User: My starting design is a minibinder of 78 residues: GKVAQLLRIARRFRAQFRRAATVVEILAELISSSEDDPEVKELIDKQIEELKEAVEEVKELAEEVEEVIEEIEEEEEE
Its target is a DUF5082 domain-containing protein: MSLSEMLHHLHMGIENKRAEFDEMISRLKTAKSNIRTEQDLAQSDIKEIKKPALDSSWKGERGTDFHRHRKDAYSVMHDVVNNEYEKYITEIDQKILHFELKKMELAVASNFAGRAQDVMEKGEDFAKDVKHLIERGWKAL

Here is the predicted structure of the unmutated complex.
């Protein structure tokens, strides 16, 4: 394999990694948007739990139990929609940031590739140095 | 994958929210009937248990989401 082919393969490796990170970021952003949509719909759904009303004329144990169980159910579900969902969104945002940072780190491998190209242009006497720079590019990936 | 699984879990949450809303509506109708019929009493008890089951499923889904999110982080580190 020629040095030119080896350098081309390094460039392909860098771009393949960039595409991989871009795909994960895109999937995470879509997941975040979908979860926000589900959260908005869930706000409407849990409001329906509080809408049924009992006639003021009933006061028995069954009525007291009903109000208690409804209140308990709403409390749990309201906490999920308003607190747990925000926690999920925050965790997804942290993963997006992580992949954005990994994309920025690809600059290290790109720098080795650029240096390998520069040295290769000096001629065949530098082939060993070009090979070394290409190998360091792969290590940085 | 795991990201798609998060959306599926979010939809399962809403299924339980709607289940709870339906149960509460039915309970209000049954209790408002004022009928001291043993069959009505049994239906009320069954609906209360259904509501409790929806709450428990919501708690289980919350635990499941945490596990899925941790697995995304582990997959990423590999």
């Amino acid at each position: 394999m020629s040095l030119s082919e080896m350098l081309h393969h390094l460039h392909m490796g860098i771009e393949n990694k960039r595409a991989e990170f871009d795909e994960m970021i895109s999937r995470l952003k879509t997941a975040k948007s979908n979860i926000r949509t589900e959260q908005d719909l869930a706000q409407s759904d849990i409001k329906e739990i509080k809408k049924p009303a009992l006639d003021s004329s009933w006061k028995g144990e069954r009525g007291t139990d009903f109000h208690r169980h409804r209140k308990d159910a709403y409390s749990v579900m309201h906490d999920v929609v308003n607190n747990e969902y925000e926690k999920y969104i925050t965790e997804i945002d942290q993963k997006i940031l992580h992949f954005e940072l990994k994309k920025m780190e690809l600059a290290v491998a790109s720098n080795f590739a650029g240096r390998a190209q520069d040295v290769m242009e000096k001629g065949e006497d530098f082939a060993k140095d070009v090979k070394h720079l290409i190998e360091r590019g792969w290590k940085a990936l | 994958g795991k990201v798609a699984q998060l959306l599926r879990i979010a939809r399962r949450f809403r299924a339980q929210f709607r289940r709870a809303a339906t149960v509460v509506e039915i309970l209000a109708e049954l209790i408002s009937s004022s009928e001291d019929d043993p069959e009505v009493k049994e239906l009320i008890d069954k609906q209360i248990e259904e509501l409790k089951e929806a709450v428990e499923e919501v708690k289980e889904l919350a635990e499941e989401v945490e596990e899925v999110i941790e697995e995304i982080e582990e997959e990423e580190e590999e």
How does the binder sit?

Model: All structures and outcomes here are computed predictions of the interface, not laboratory measurements. The binder lays two helices along a largely helical target. In the first, Arg11, Arg14 and Arg18 form salt bridges at the target's Glu38 and Asp45, while Phe13 and Phe17 meet mostly hydrophobic surface. The second runs past the target's His69, Ala73 and Tyr88 and ends in an acidic tail.

User: What would you expect from Leu6Ile/Glu76Gln in the binder?

Model: Expect roughly unchanged binding. Position 6, in the first helix, trades the target's Ile35 and Ile92 for Tyr88, plausibly an even hydrophobic exchange. In the tail, Gln76 lets go of the target's His98 and Phe99. The starting design remains the current lead.

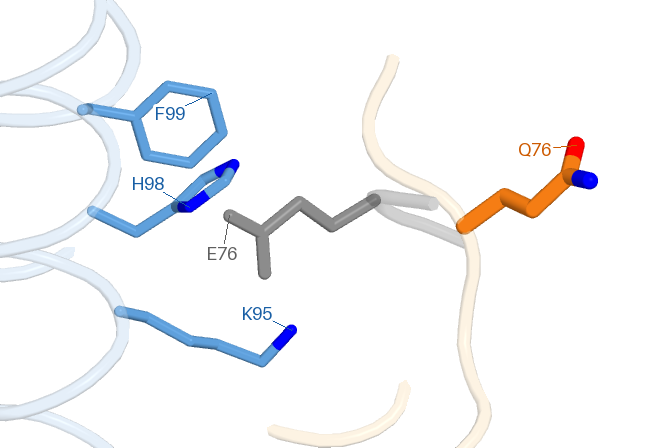
Glu76Gln, with the old side chain gray, the new one orange, and the target's Lys95, His98 and Phe99 blue. In every panel, a dashed line is a polar contact in that particular model; the text follows the consensus of the predictions, so the two can differ.

User: Could Leu7Ile/Asp45Glu cost the binder some grip?

Model: No, the predicted grip stays about the same. Ile7 keeps the target's Asn34 and swaps Glu38 for Ala31. Binder position 45, in the second helix, loses its salt bridge to the target's Arg62, though binder Ile31 and Glu35 pick up that arginine and may compensate.

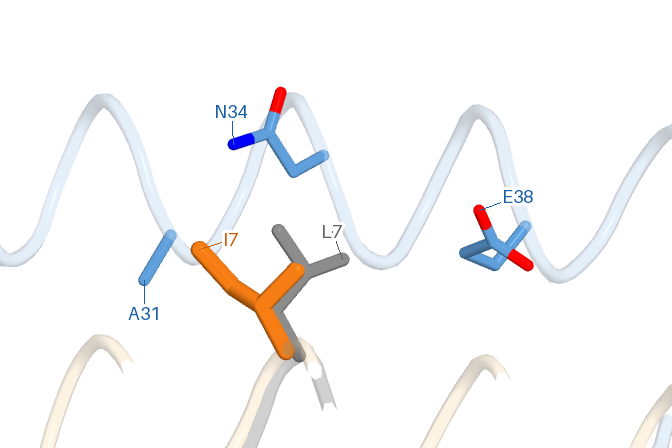
Leu7Ile beside the target's Ala31, Asn34 and Glu38.

User: What's the binding outcome of Arg14Trp/Leu51His?

Model: A large predicted reduction. Arg14 pairs with the target's Glu38 and Asp45, and Leu51, in the second helix, rests against its His69 and Ala73. This candidate cannot be placed reliably, so its contacts are unknown. The lost charge, tryptophan's bulk or histidine's polarity could each contribute.

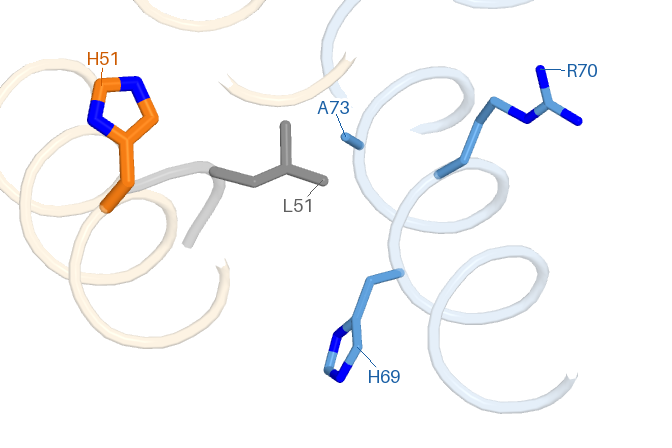
Leu51His, overlaid on the earlier design's pose, with the target's His69, Arg70 and Ala73.

User: What would you expect from Arg14Gln/Leu51Met?

Model: Expect much weaker binding. Gln14 touches the target's Leu41 and hydrogen bonds to its Asp45, but a neutral amide cannot replace the salt bridges. Met51 keeps the target's Ala73 and loses His69. Either mutation could be responsible.

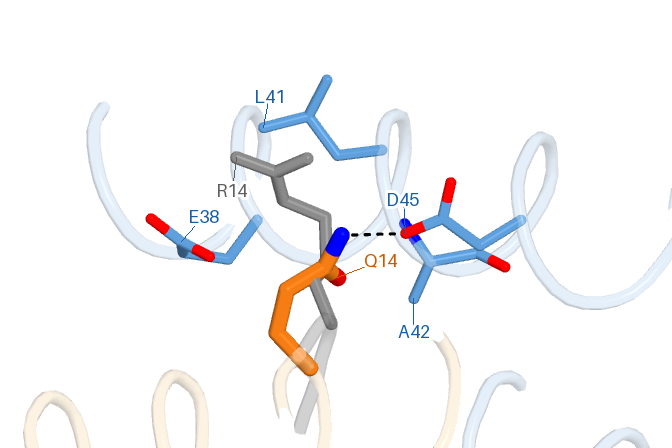
Arg14Gln among the target's Glu38, Leu41, Ala42 and Asp45.

User: Could Lys52Ala/Ala54Ser loosen the hold?

Model: No, the modelled hold is much as before. Shortening Lys52 removes its contact with the target's His69, which appears dispensable. Nearby in the second helix, position 54 only grazes the target's Met77, whether alanine or serine.

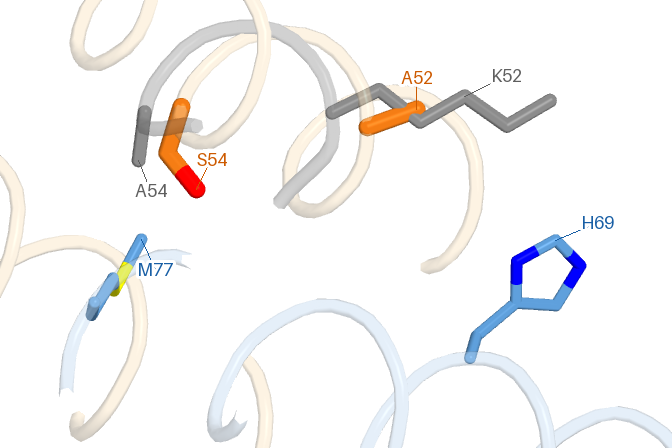
Lys52Ala and Ala54Ser with the target's His69 and Met77.

User: How does binding come out with Arg11Asn/Arg14Gln?

Model: Far weaker, by prediction. Both arginines pair with the target's Glu38, and Arg14 also with its Asp45. No dependable arrangement emerges for the neutral replacements, but the result suggests that this acidic patch needs positive charge opposite it.

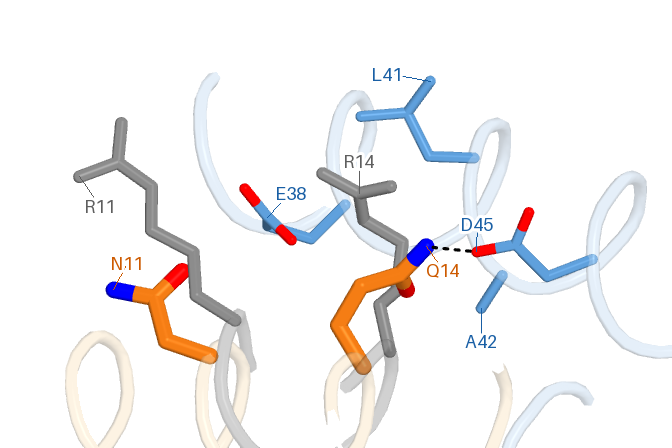
Arg11Asn and Arg14Gln with the target's Glu38, Leu41, Ala42 and Asp45.

User: What should I expect from Asp45Ser/Glu66Val?

Model: Expect little change in binding. Ser45 gives up the salt bridge to the target's Arg62. Val66, also in the second helix, loses one to the target's Lys87 and merely brushes Tyr88. It also removes a negative charge near the target's Glu84 and Glu91, which may offset the loss.

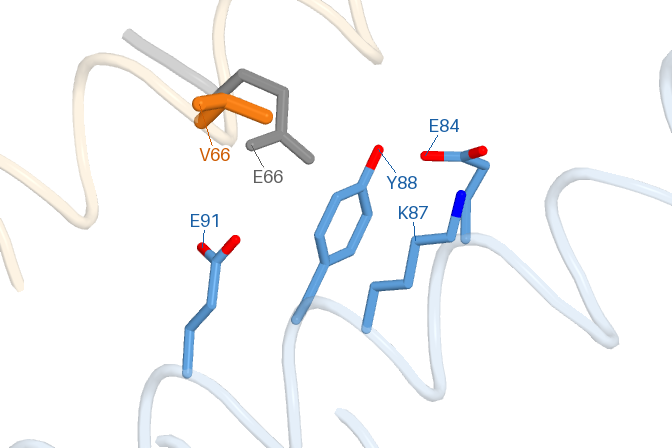
Glu66Val near the target's Glu84, Lys87, Tyr88 and Glu91.

User: Could Leu51Gln/Ala54Arg cost some grip?

Model: Yes, the predicted grip loosens greatly. A polar amide replaces the leucine lying against the target's His69 and Ala73, and a long charged side chain replaces the alanine near its Met77. Both may suit this surface poorly, but the candidate's placement is too uncertain to tell.

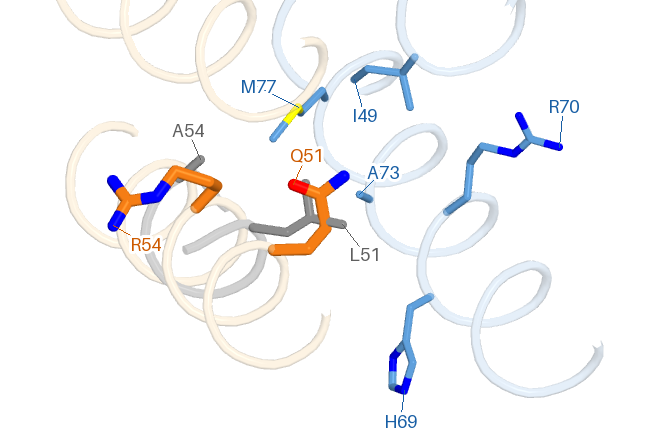
Leu51Gln and Ala54Arg with the target's Ile49, His69, Arg70, Ala73 and Met77.

User: What's the outcome of Ala54Gly/Ile69Tyr?

Model: A reduction in predicted binding. Tyr69, late in the second helix, stays against the target's Tyr88 and hydrogen bonds to its backbone, but loses Glu91. Gly54 still skims the target's Met77. The contacts don't clearly explain the drop, though glycine may destabilize the helix.

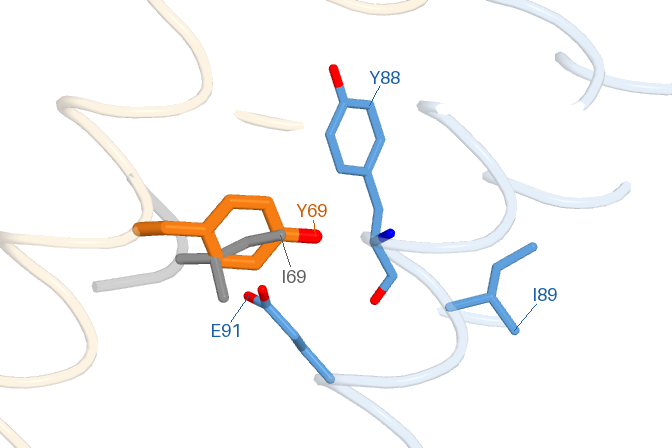
Ile69Tyr beside the target's Tyr88, Ile89 and Glu91.

User: What would you expect if Lys41Arg/Glu76Asp were applied?

Model: Expect about the same binding. Arg41, early in the second helix, puts positive charge close to the target's Arg62, which the lysine hardly reaches. The shorter Asp76 drops the target's His98 and Phe99, again suggesting that those contacts matter little.

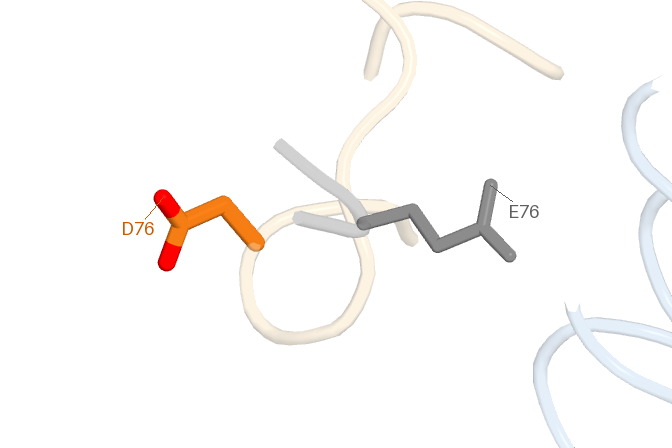
Glu76Asp, with the old binder overlaid on the new pose and no target residue near enough to draw.

User: Could Glu50Arg/Glu73Asn weaken the grip?

Model: No, the computed grip is essentially unchanged. Position 50, in the second helix, has no lasting target contact with either charge. In the tail, Asn73 grazes the target's Lys95, as the glutamate does, and now also Glu91.

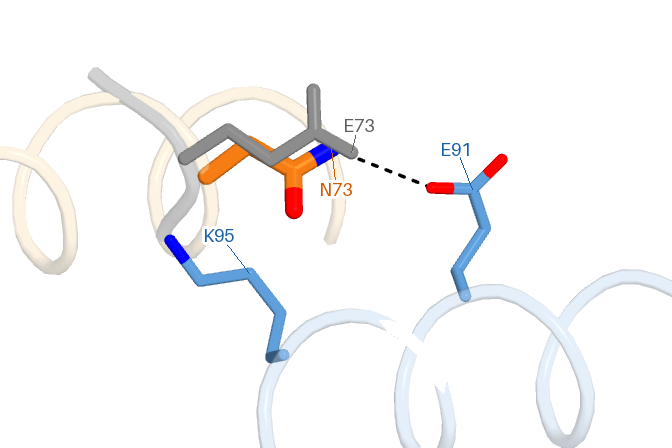
Glu73Asn near the target's Glu91 and Lys95.

User: What does Phe13Trp/Val55Leu do to binding?

Model: It lowers predicted binding. Trp13 adds the target's Glu84 and Tyr88 to Val80 and Tyr85, and Leu55 adds Met77 to Ala73 and Val76. However, binder Ala20 loses the target's Ile49, and binder Val58 its Met77. The larger side chains may prop neighboring parts of the interface apart.

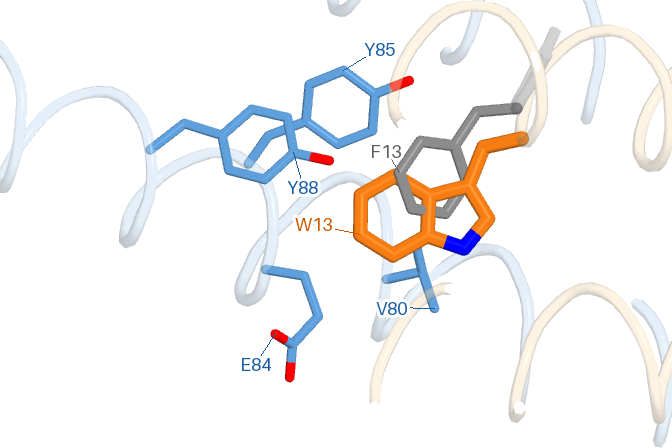
Phe13Trp among the target's Val80, Glu84, Tyr85 and Tyr88.

User: What would you expect from Ala20Gly/Ala21His?

Model: Expect much weaker binding. Ala20, in the first helix, fits its methyl against the target's Ile49 and Met77, whereas glycine scarcely reaches Ile49. His21 keeps the alanine's contact with the target's Glu48. Lost packing and a floppier helix are plausible causes, though histidine's bulk could contribute.

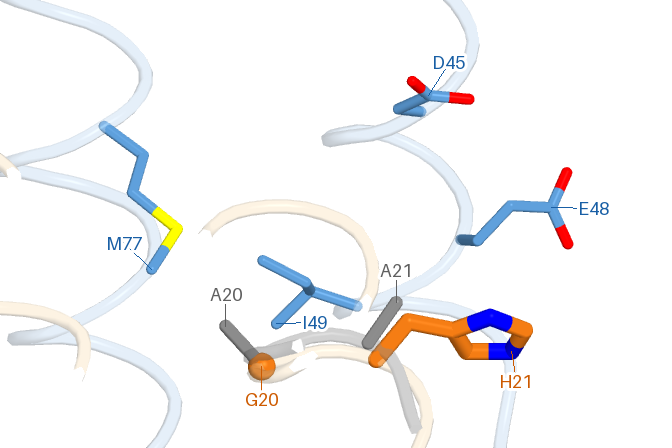
Ala20Gly and Ala21His with the target's Asp45, Glu48, Ile49 and Met77.

User: Could Ser32Asn/Glu76Asp cost the binder some hold?

Model: No, the predicted hold tightens, and this candidate becomes the current lead. Ser32, near the first helix's end, only brushes a target loop. Asn32 hydrogen bonds to that loop's backbone at Ala53 and Asp55 and lies against Leu54. Asp76 makes a backbone hydrogen bond with the target's Arg27. Since Glu76Asp brings no gain alongside Lys41Arg, the asparagine's longer reach is the likelier cause, though no candidate isolates it.

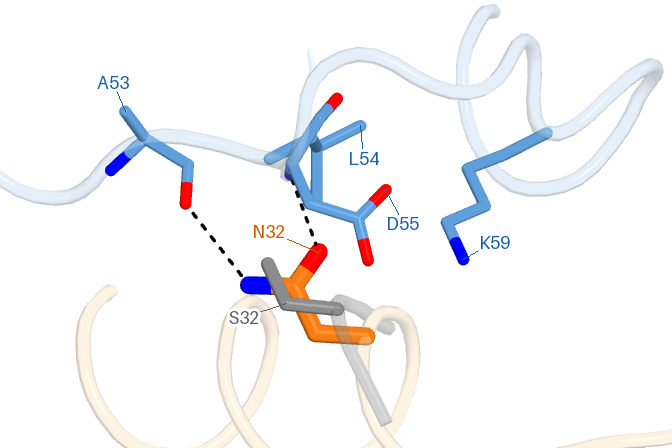
Ser32Asn beside the target's Ala53, Leu54, Asp55 and Lys59.

User: What's the outcome of Val24Asn/Leu51Asp on that lead?

Model: A large drop in predicted binding. Position 24, in the first helix, leaves the target's Pro52, Phe66 and Arg70 for its Lys51 and the backbone of Glu48. Binder Asp51 retains only the target's Ala73, and Asn32 loses its bond to the target's Ala53. These polar replacements are probably costly to bury.

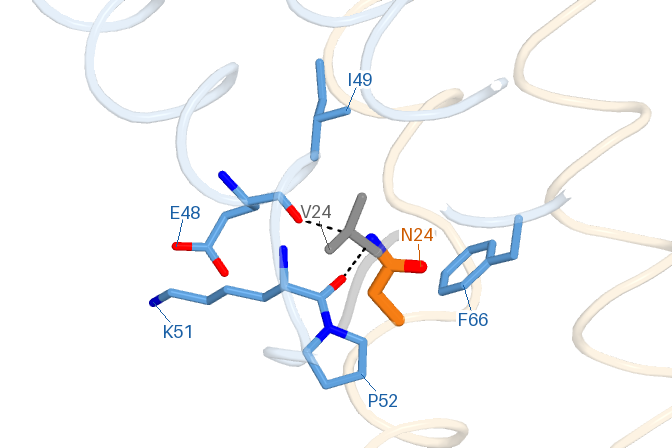
Val24Asn, with the old binder overlaid on the new pose, near the target's Glu48, Ile49, Lys51, Pro52 and Phe66.

User: What should I expect from Arg18His/Ala20Leu?

Model: Expect weaker binding. His18 offers the target's Asp45 a hydrogen bond in place of a salt bridge. Leu20 keeps the target's Met77 but loses Ile49. Taken with the glycine candidate, this hints that alanine's size suits the site, although neither mutation comes alone.

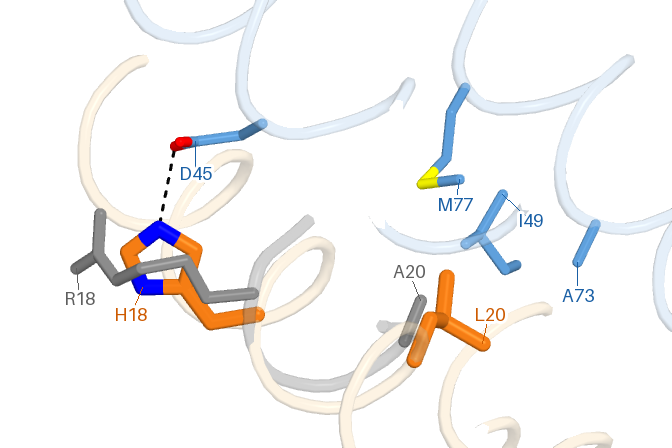
Arg18His and Ala20Leu with the target's Asp45, Ile49, Ala73 and Met77.

User: Could Glu73Asp/Glu78Asp loosen the grip?

Model: No, the modelled grip tightens, and both mutations join the current lead. Position 73 still just grazes the target's Met24 and Phe99. At the tail's tip, Asp78 exchanges a backbone hydrogen bond with the target's Arg27 for a salt bridge, despite the target's Glu23 nearby. Binder Asp76 now pairs with that arginine too, so better charge pairing may explain the gain.

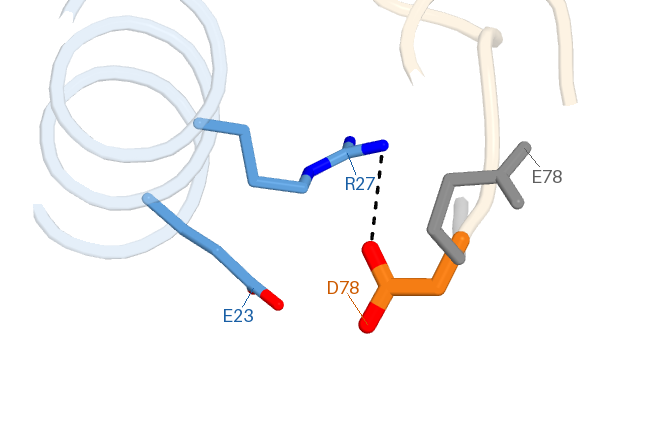
Glu78Asp with the target's Glu23 and Arg27.

User: What's the binding outcome of Ile31Leu/Ile72Val?

Model: A predicted reduction. Leu31, in the first helix, stays against the target's Leu54, Arg62 and Phe66, adds Gly63, and meets Lys59 through a backbone hydrogen bond. The smaller Val72, in the tail, loses the target's Leu28 and a backbone hydrogen bond with Lys95. Binder Val3 and Leu6 lose contacts too, so that end may sit less snugly.

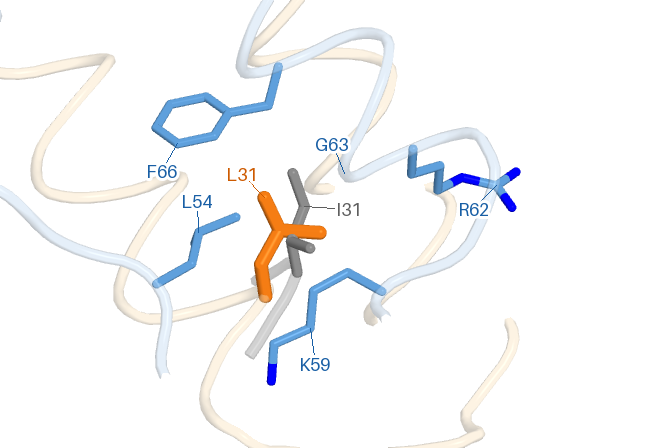
Ile31Leu among the target's Leu54, Lys59, Arg62, Gly63 and Phe66.

User: What would you expect from Phe13Met/Lys59Glu?

Model: Expect roughly unchanged binding. Met13 keeps the target's Tyr85 but loses Val80 and Tyr88, while binder Ala62 picks up Val80, perhaps compensating. Binder position 59 touches the target's Val76 with either charge, probably through its side chain's carbons.

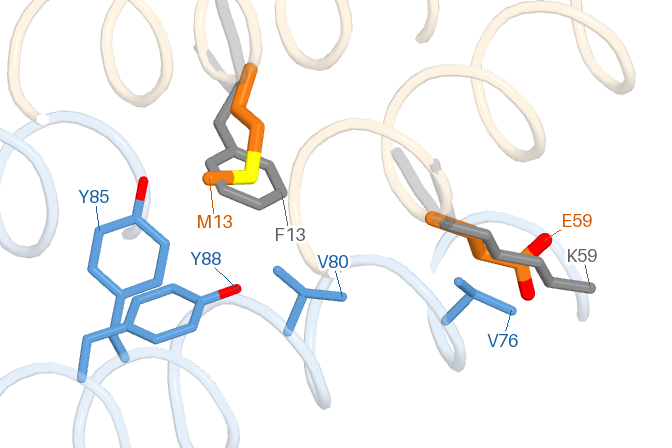
Phe13Met and Lys59Glu with the target's Val76, Val80, Tyr85 and Tyr88.

User: Which design comes out best overall?

Model: The one carrying Ser32Asn/Glu73Asp/Glu76Asp/Glu78Asp. It is predicted to bind better than the start, and its interface is modelled with confidence.

Its sequence is: GKVAQLLRIARRFRAQFRRAATVVEILAELINSSEDDPEVKELIDKQIEELKEAVEEVKELAEEVEEVIEEIDEEDED

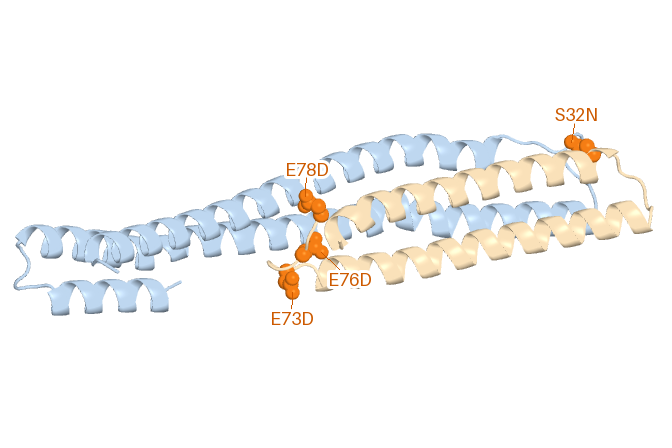
The whole final complex, with the target pale blue, the binder pale orange and the changed side chains as orange spheres.

User: What does this target want from a binder?

Model: The predictions favor arginines at binder positions 11, 14 and 18, facing the target's Glu38 and Asp45. They also favor a closely fitted hydrophobic face, with a small Ala20 and nonpolar Val24 and Leu51. Binder Phe17 sits centrally, though no candidate varies it. The gains come at the edges, with an amide at 32 that reaches the target's loop backbone and short acidic tail residues around its Arg27.

Binder positions 41, 45, 50, 52, 59 and 66 appear tolerant. Because the mutations come in pairs, individual blame is inferred, but the predictions disfavor neutralizing the arginines, making 24 or 51 polar, putting glycine in the helices, enlarging 13, 20, 55 or 69, and replacing the isoleucines at 31 and 72 together.